# Design review: a nanobody against the peptidase ImmA

The site on ImmA, an M78-family zinc-dependent peptidase from Pseudoclavibacter, posed a mixed chemical problem. Its largely helical surface carried lysine and arginine side chains alongside a glutamate and several hydrophobic residues. Covering nonpolar groups is generally favorable, but taking water away from charged ones is costly unless they find new partners.

Target sequence: MYDPYEHAQKLGLKIEEARIRTANALLIPEKNLILVRPKLPAVHRRATIAHEIVHFEKMDVGRAPWQEDRADRIAAKRLILPADVLRAERMYEHPELIARELGVPTKYLHAWRQAA

Starting nanobody: QVQLQESGGGLVQPGGSLRLSCTASESLLNIFTMGWYRQISGKERELVARIIILDGDADYSDSVKGRFTITRDNTKNTVYLQMNSLKRGDTAVYYCNAFYTLRGQPTQIWGQGTQVTVSS

The two are predicted to dock like this:
Amino acid sequence: MYDPYEHAQKLGLKIEEARIRTANALLIPEKNLILVRPKLPAVHRRATIAHEIVHFEKMDVGRAPWQEDRADRIAAKRLILPADVLRAERMYEHPELIARELGVPTKYLHAWRQAA
Amino acid sequence: QVQLQESGGGLVQPGGSLRLSCTASESLLNIFTMGWYRQISGKERELVARIIILDGDADYSDSVKGRFTITRDNTKNTVYLQMNSLKRGDTAVYYCNAFYTLRGQPTQIWGQGTQVTVSS
């Protein structure tokens, strides 16, 4: 199972909490740092860290919409296993329940399906 | 410290093909991202293609999409750039790049460069 916290550690990235009004997380590449909004539910915190890791690996400058879409797609493919989707789809029809079963925000299920 | 060895450059006619190779001195599993950049004479170094080693996700500049393909072979610690339908405008020095952690610090390193010349 993919663990974004372990992955960040291997990349030399630090994760710290900070008040952020406009986003769940912010990558500060010159400090090797991901800032995460405090009090995020664990599902959202895990997913947003996976998203910021992609920006770091791609050495993104700025946050153009296509870069955000790419980060969502790559993060979704890491967070969601095809076998788990098949299992969850046998249990539920609604995307929100499927995503809950997968342990991800629903937008990552949508991103995963678009990339599949 | 990772060392990068490039090969495969040369002289080719327009429409021809070349394959560049970049071999890392360590396992690719220790590298986050590898890529190819090029410097056309009189211009700044620009991204050509990049691949995330973990999952093989690749990016291409618009000028090479559909003509170039980047791949990795983890068993040979090597990244390849297959260059098809070469044009005179592809003439450049091509540099291999790797992004990894050196002594706890995210670091980019570069190969020596290999010349690709497209000329009739």

All structures and interface outcomes described here were computed, not measured. Residues are numbered sequentially along each chain, without an antibody numbering scheme.

In the starting model, the nanobody's CDR2 loop faced target Lys58, Arg70, Arg73 and Arg78, while CDR1 and CDR3 met target Leu11, Asn32, Phe56, Glu57 and Met59. Each trial edited the parent, meaning the best nanobody up to that point.

## Trial 1: Asp59Thr

Asp59Thr made predicted binding far weaker and was discarded. In the parent, Asp59 of CDR2 lay against target Lys58 and Arg70 and formed salt bridges with both. Threonine can form hydrogen bonds but has no charge to offer this basic pair. The variant could not be placed reliably on the target, so the lost charge pairing is an inferred cause.

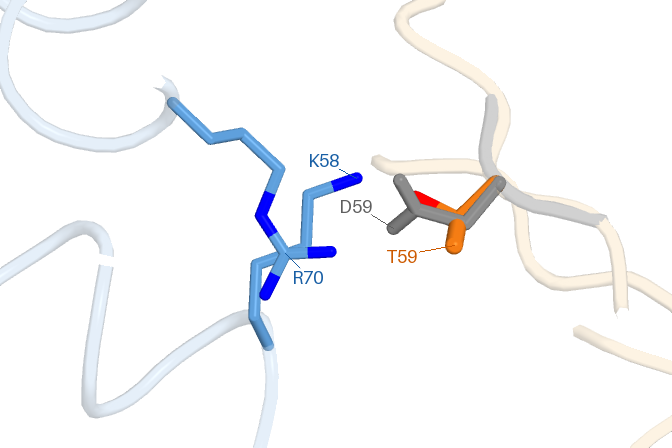
Asp59Thr is overlaid on the parent's pose, with the old side chain in gray, the new one in orange, and target Lys58 and Arg70 in blue. Throughout, dashed lines are the polar contacts of just the one model drawn; some don't hold up in repeat predictions, and the text doesn't count them.

## Trial 2: Asp59Arg + Phe99Leu + Thr101Val

Asp59Arg + Phe99Leu + Thr101Val came out far behind in the prediction, with no dependable binding geometry. Arginine would have brought a positive charge toward target Lys58 and Arg70. Leucine shrank the side chain resting on target Phe56 and Met59, and valine lacked the hydroxyl for a hydrogen bond to the backbone of target Leu11. Charge reversal was a plausible cause, but the edits were not separated.

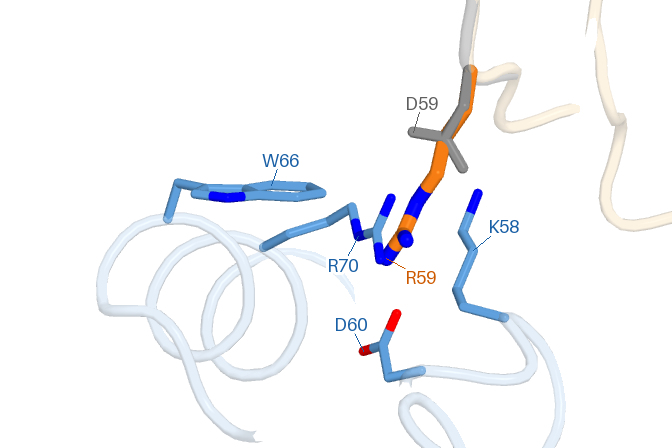
Asp59Arg is overlaid on the parent's pose near target Lys58, Asp60, Trp66 and Arg70.

## Trial 3: Phe32Met + Arg50Leu + Asp55Asn

With Phe32Met + Arg50Leu + Asp55Asn, the modelled interface deteriorated sharply. The parent's Phe32 had leaned on target Leu11, and its Asp55 had formed a salt bridge with target Arg78. Binder Arg50, although close to like charges, had hydrogen-bonded to the backbone of target Lys58. Leucine would have relieved any repulsion at the cost of that bond. The variant's placement was uncertain, and no single loss could be blamed.

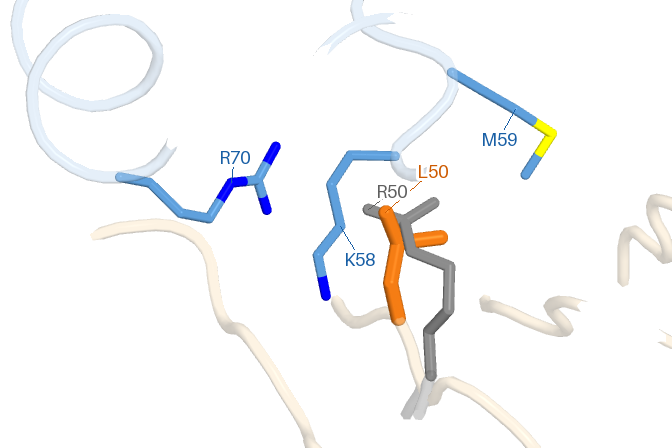
Arg50Leu is shown with target Lys58, Met59 and Arg70.

## Trial 4: Asp59Asn

Asp59Asn gave a much poorer predicted binder, leaving the starting design as the parent. Asparagine is nearly the same size and shape as aspartate, but its neutral amide cannot form salt bridges with target Lys58 and Arg70. That so conservative an edit yielded no convincing complex suggested that the charge itself mattered.

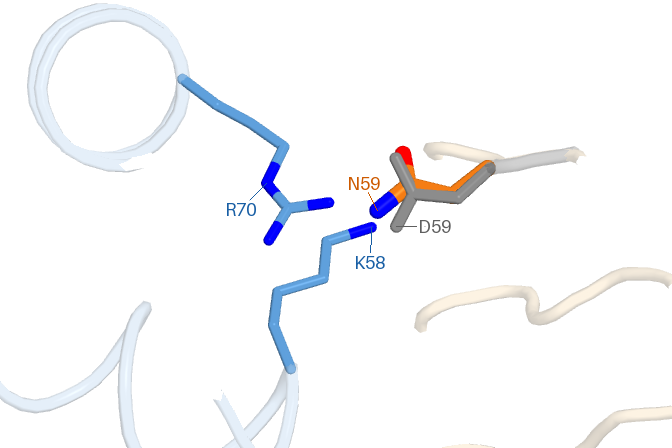
Asp59Asn is superimposed on the parent's pose beside target Lys58 and Arg70.

## Trial 5: Pro106Leu

Pro106Leu improved the modelled interface and was carried forward. In CDR3, proline had rested against target Asn32 and Phe56, whereas leucine only grazed those residues and target Met59. The gains lay elsewhere: binder Phe32 reached target Glu57 and Met59, while binder Arg50 met target Met59 and no longer sat near the like charge of target Arg70.

In exchange, binder Phe99 lost contact with target Phe56, and binder Gln108 with target Met59. Removing proline's backbone constraint may have let the interface settle differently, since leucine's own contacts did not explain the gain.

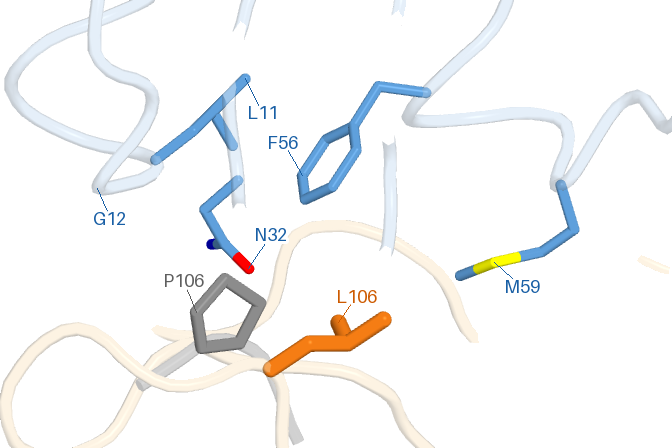
Pro106Leu is shown among target Leu11, Gly12, Asn32, Phe56 and Met59.

## Trial 6: Asp57Ile

Asp57Ile was predicted to weaken binding greatly and was dropped. Binder Asp57 had formed salt bridges with target Lys58 and Arg73, made a backbone hydrogen bond to that lysine, and lain against target Ile74. Isoleucine might have suited the hydrophobic neighbor, but it could pair with neither charge. This probably explained why no reliable complex emerged.

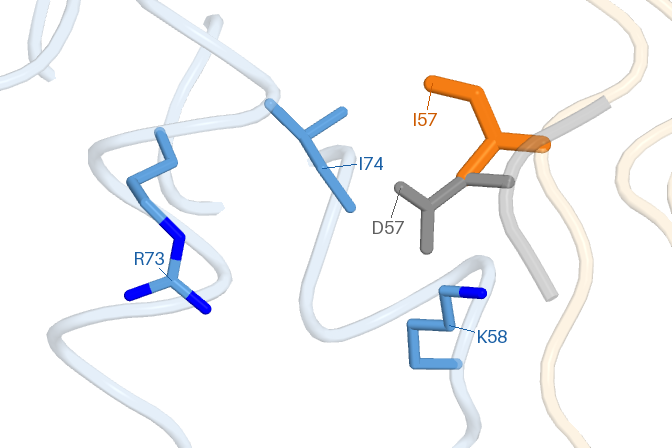
Asp57Ile appears with target Lys58, Arg73 and Ile74.

## Trial 7: Leu54Gly

Predicted binding was weaker with Leu54Gly, so the parent was retained. Leucine had lain against target Arg78, whereas glycine made no lasting contact. Binder Thr101 and Leu106 gained hydrogen bonds to target Asn32, and Leu106 settled against target Met59. However, binder Phe32 lost its packing with that methionine, and Thr101 its packing with target Leu11. The missing side chain, perhaps together with a looser CDR2 backbone, apparently outweighed the gains.

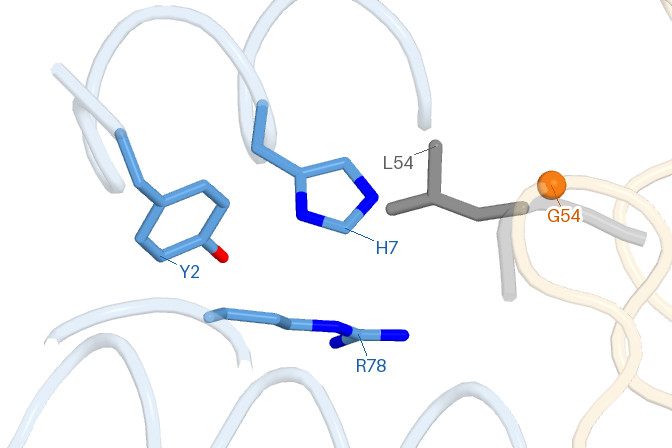
Leu54Gly is shown near target Tyr2, His7 and Arg78.

## Trial 8: Ala58Trp + Gly104Thr + Leu106Tyr

Ala58Trp + Gly104Thr + Leu106Tyr fell far behind the parent in the prediction. Locally the changes looked reasonable: binder Tyr106 sat against target Phe56 and Met59, and binder Thr104 made a backbone hydrogen bond to target Asn32. The tryptophan, like the alanine before it, only brushed target Lys58.

Elsewhere, binder Phe32 and Arg50 lost contact with target Met59, and Arg50 again approached target Arg70, reversing much of the rearrangement seen with Pro106Leu. Added bulk may have disturbed the wider fit, though the responsible edit was not isolated.

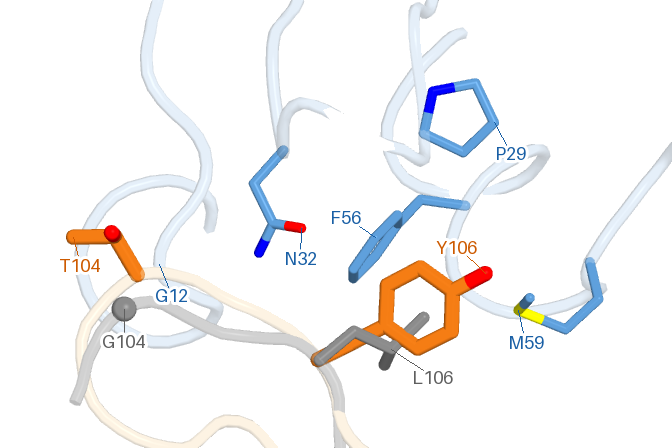
Leu106Tyr and Gly104Thr are shown with target Gly12, Pro29, Asn32, Phe56 and Met59.

## Trial 9: Phe32Arg + Thr33Arg + Asp59Glu

Phe32Arg + Thr33Arg + Asp59Glu produced a far poorer predicted binder, which had no trustworthy placement and was not kept. The parent's Phe32 had nestled among target Leu11, Phe56, Glu57 and Met59, and its Thr33 had hydrogen-bonded to the backbone of that glutamate. Two long cations may have fitted poorly on this partly nonpolar surface. Glutamate preserved the charge at binder position 59, but whether its extra length would be tolerated alone remained unknown.

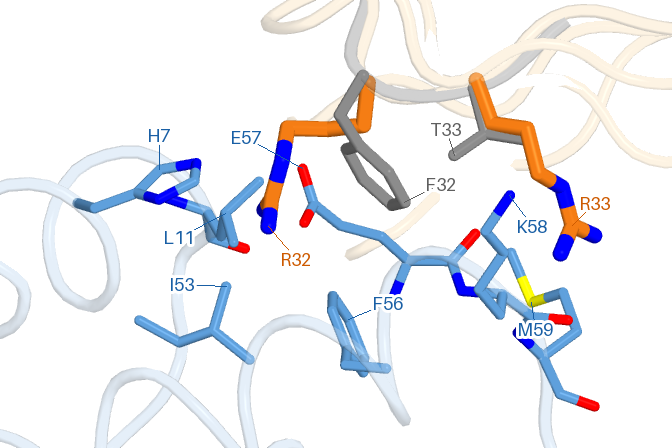
Phe32Arg and Thr33Arg are overlaid on the parent's pose near target Leu11, Phe56, Glu57, Lys58 and Met59.

## Trial 10: Leu29Ile + Thr33Met + Phe99Leu

The modelled interface deteriorated severely under Leu29Ile + Thr33Met + Phe99Leu, and the parent stood. Binder Leu29 had only skimmed target Lys10, while binder Phe99 had rested on target Met59. Methionine at position 33 added bulk and removed the hydroxyl suited to bonding with the backbone of target Glu57. That loss was a reasonable suspect, but the edits came together and gave no dependable structure to inspect.

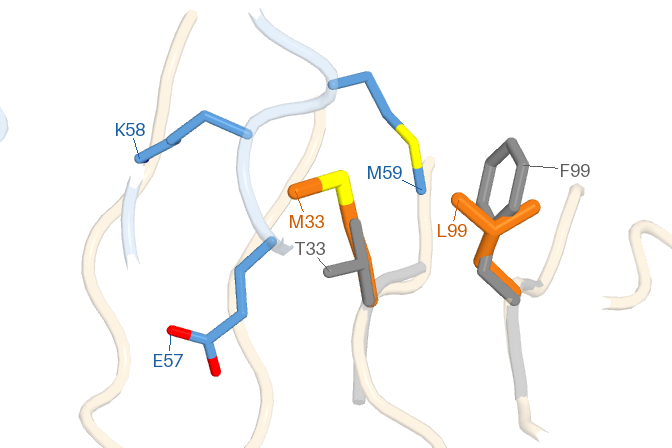
Thr33Met and Phe99Leu are superimposed on the parent's pose beside target Glu57, Lys58 and Met59.

## Trial 11: Leu29Phe + Asn30Thr + Leu54Arg

Leu29Phe + Asn30Thr + Leu54Arg was predicted to strengthen binding and became the parent. Neither Phe29 nor Thr30 of the binder held a steady contact. Where Leu54 had lain against target Arg78, Arg54 reached target Tyr2 and His7. Arginine's long chain and flat guanidinium group suit aromatic neighbors, which may have offset the nearby positive charge of Arg78.

Binder Thr101 also shifted its packing from target Leu11 to Gly12, and both it and binder Leu106 gained hydrogen bonds to target Asn32. The contacts pointed toward Arg54, although this trial alone could not assign the credit.

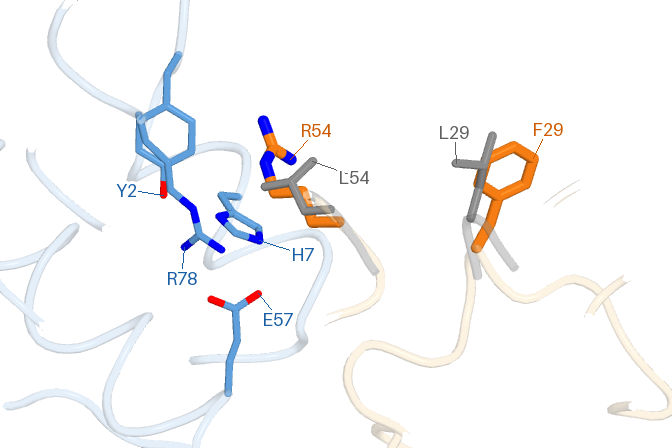
Leu54Arg and Leu29Phe are shown with target Tyr2, His7, Glu57 and Arg78.

## Trial 12: Arg50Phe + Arg54Leu + Asp59Ser

Against the new parent, Arg50Phe + Arg54Leu + Asp59Ser came out far behind in the prediction. The edits removed, respectively, a hydrogen-bond donor to the backbone of target Lys58, the side chain reaching target Tyr2 and His7, and the charge paired with target Lys58 and Arg70. No binding geometry was well supported. Judging from the earlier single edits, neutralizing Asp59 could have been enough.

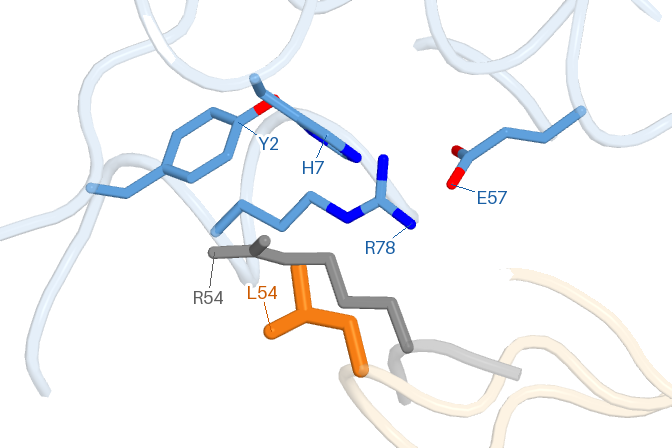
Arg54Leu appears near target Tyr2, His7, Glu57 and Arg78.

## Trial 13: Arg50Thr + Asp55Tyr + Asp57Thr

Predicted binding was far weaker after Arg50Thr + Asp55Tyr + Asp57Thr, and none of the edits was kept. Between them, the two aspartates had paired with target Lys58, Arg73 and Arg78, while the arginine had bonded to the target backbone. Hydroxyl groups presumably could not replace this charged network, although the complex was too uncertain to show what each edit did.

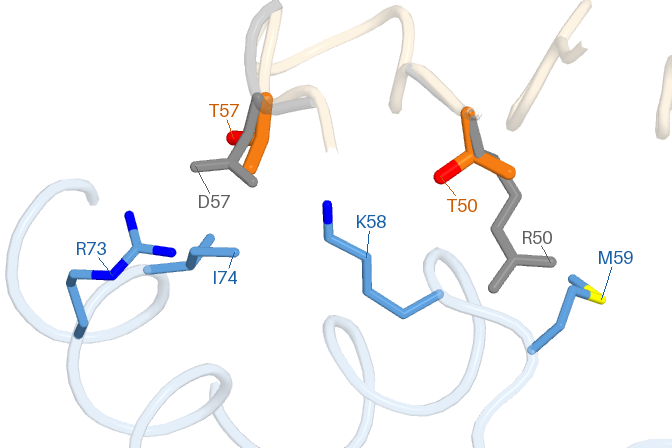
Asp57Thr and Arg50Thr are overlaid on the parent's pose with target Lys58, Met59, Arg73 and Ile74.

## Trial 14: Asp59Thr

Asp59Thr, now made on the updated parent, was again predicted to weaken binding greatly and was rejected. The aspartate had still bridged target Lys58 and Arg70, and with threonine the nanobody could not be positioned reliably. Gains elsewhere had apparently not made that pairing dispensable.

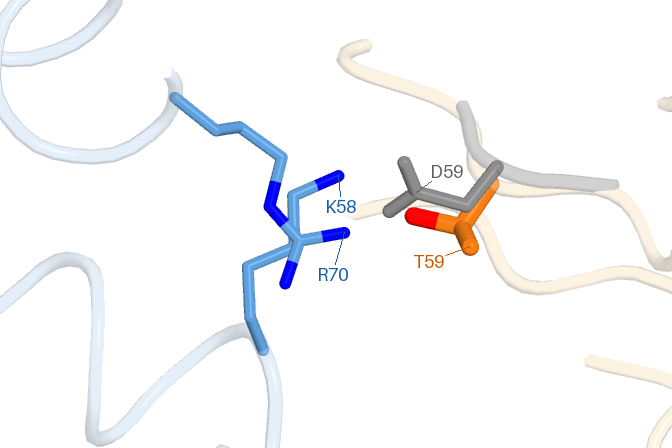
Asp59Thr is superimposed on the parent's pose beside target Lys58 and Arg70.

## Trial 15: Thr101Val + Leu106Pro + Thr107Gly

Thr101Val + Leu106Pro + Thr107Gly left predicted binding about the same, and the parent stayed. Binder Val101 gave up hydrogen bonds to target Leu11 and Asn32 but made nonpolar contact with that leucine. Binder Pro106 lay against target Gly12, Asn32 and Phe56, without Leu106's backbone bond to Asn32 or its contact with target Met59. Position 107 had no steady partner in either form.

Binder Phe32 also lost target Met59, and binder Asp55 came near the like charge of target Glu57. This stretch of CDR3 seemed able to trade hydrogen bonds for packing, though opposing effects may have cancelled.

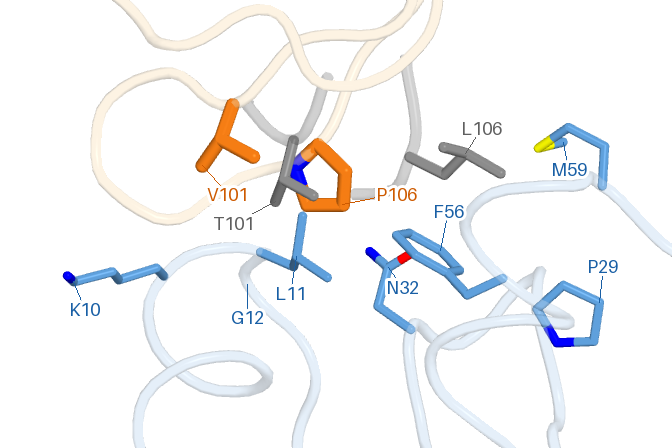
Leu106Pro and Thr101Val are shown among target Leu11, Gly12, Asn32, Phe56 and Met59.

## Trial 16: Arg54Ala

Arg54Ala made a much poorer predicted binder and was discarded. Alanine lost the contacts with target Tyr2 and His7 and formed no steady replacement. Any relief from repulsion by target Arg78 evidently failed to compensate. This single edit showed that the arginine mattered in the model and, together with Leu54Gly, suggested that the position needed a side chain long enough to reach the target.

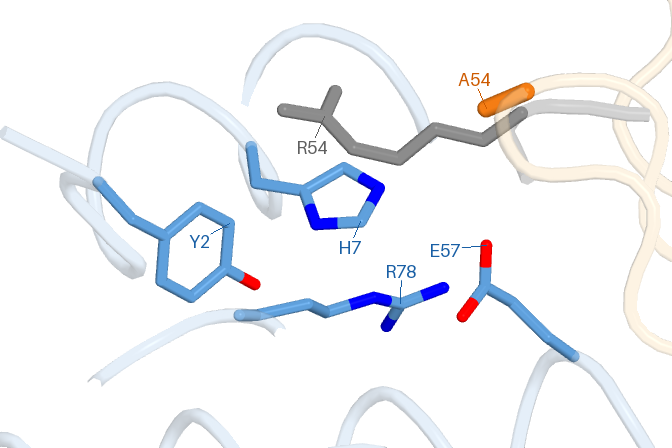
Arg54Ala is shown with target Tyr2, His7, Glu57 and Arg78.

## Trial 17: Asp59Asn

With Asp59Asn, the modelled interface once more deteriorated sharply, and the parent was kept. As on the starting design, no credible complex emerged when an amide replaced the carboxylate facing target Lys58 and Arg70. The same result in two backgrounds supported the inference that shape and polarity could not substitute for charge here.

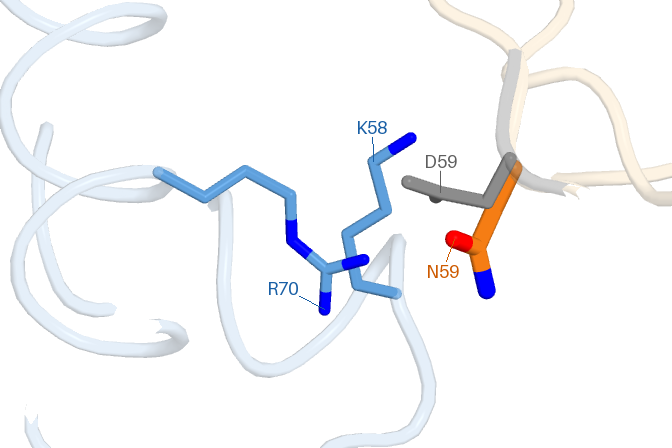
Asp59Asn is overlaid on the parent's pose near target Lys58 and Arg70.

## The final design: Leu29Phe + Asn30Thr + Leu54Arg + Pro106Leu

The best design arose in trial 11 and retained Pro106Leu from trial 5. It came out far ahead of the starting nanobody in the prediction, and its interface was modelled with confidence.

Final sequence: QVQLQESGGGLVQPGGSLRLSCTASESLFTIFTMGWYRQISGKERELVARIIIRDGDADYSDSVKGRFTITRDNTKNTVYLQMNSLKRGDTAVYYCNAFYTLRGQLTQIWGQGTQVTVSS

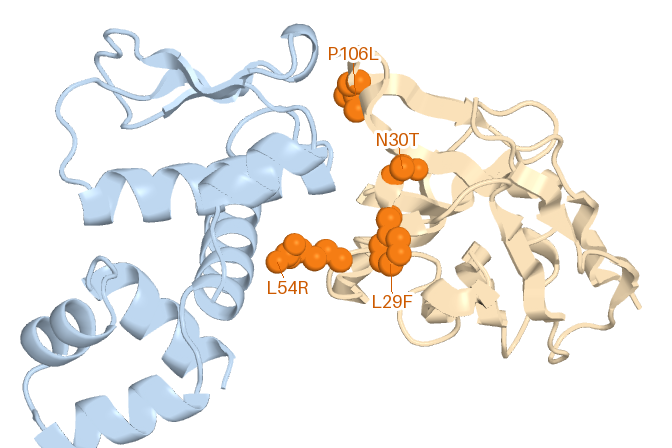
The final complex is shown with the target in pale blue, the binder in pale orange, and side chains that differ from the start as orange spheres.

## What this target wants from a binder

The predictions favored CDR2 aspartates facing the target's basic residues: Asp59 with Lys58 and Arg70, Asp57 with Lys58 and Arg73, and Asp55 with Arg78. Single edits supported Asp59 and Asp57, whereas Asp55 was changed only in combinations. Binder position 54 favored a long side chain, with arginine reaching target Tyr2 and His7 despite a like charge nearby.

The favored models also kept binder Phe32 and Phe99 on the hydrophobic surface around target Met59, binder Ile52 against target Glu57 and Lys58, and binder Thr33 and Arg50 hydrogen-bonded to the target backbone. None of these was tested alone. In CDR3, leucine at 106 beat proline as a single edit, although proline was tolerated alongside Val101 and Gly107.

The predictions argued against neutralizing binder Asp57 or Asp59 and against cutting position 54 down to alanine or glycine. Less directly, they disfavored replacing the two backbone-binding side chains at 33 and 50, or enlarging several residues at once, even where that added local contacts.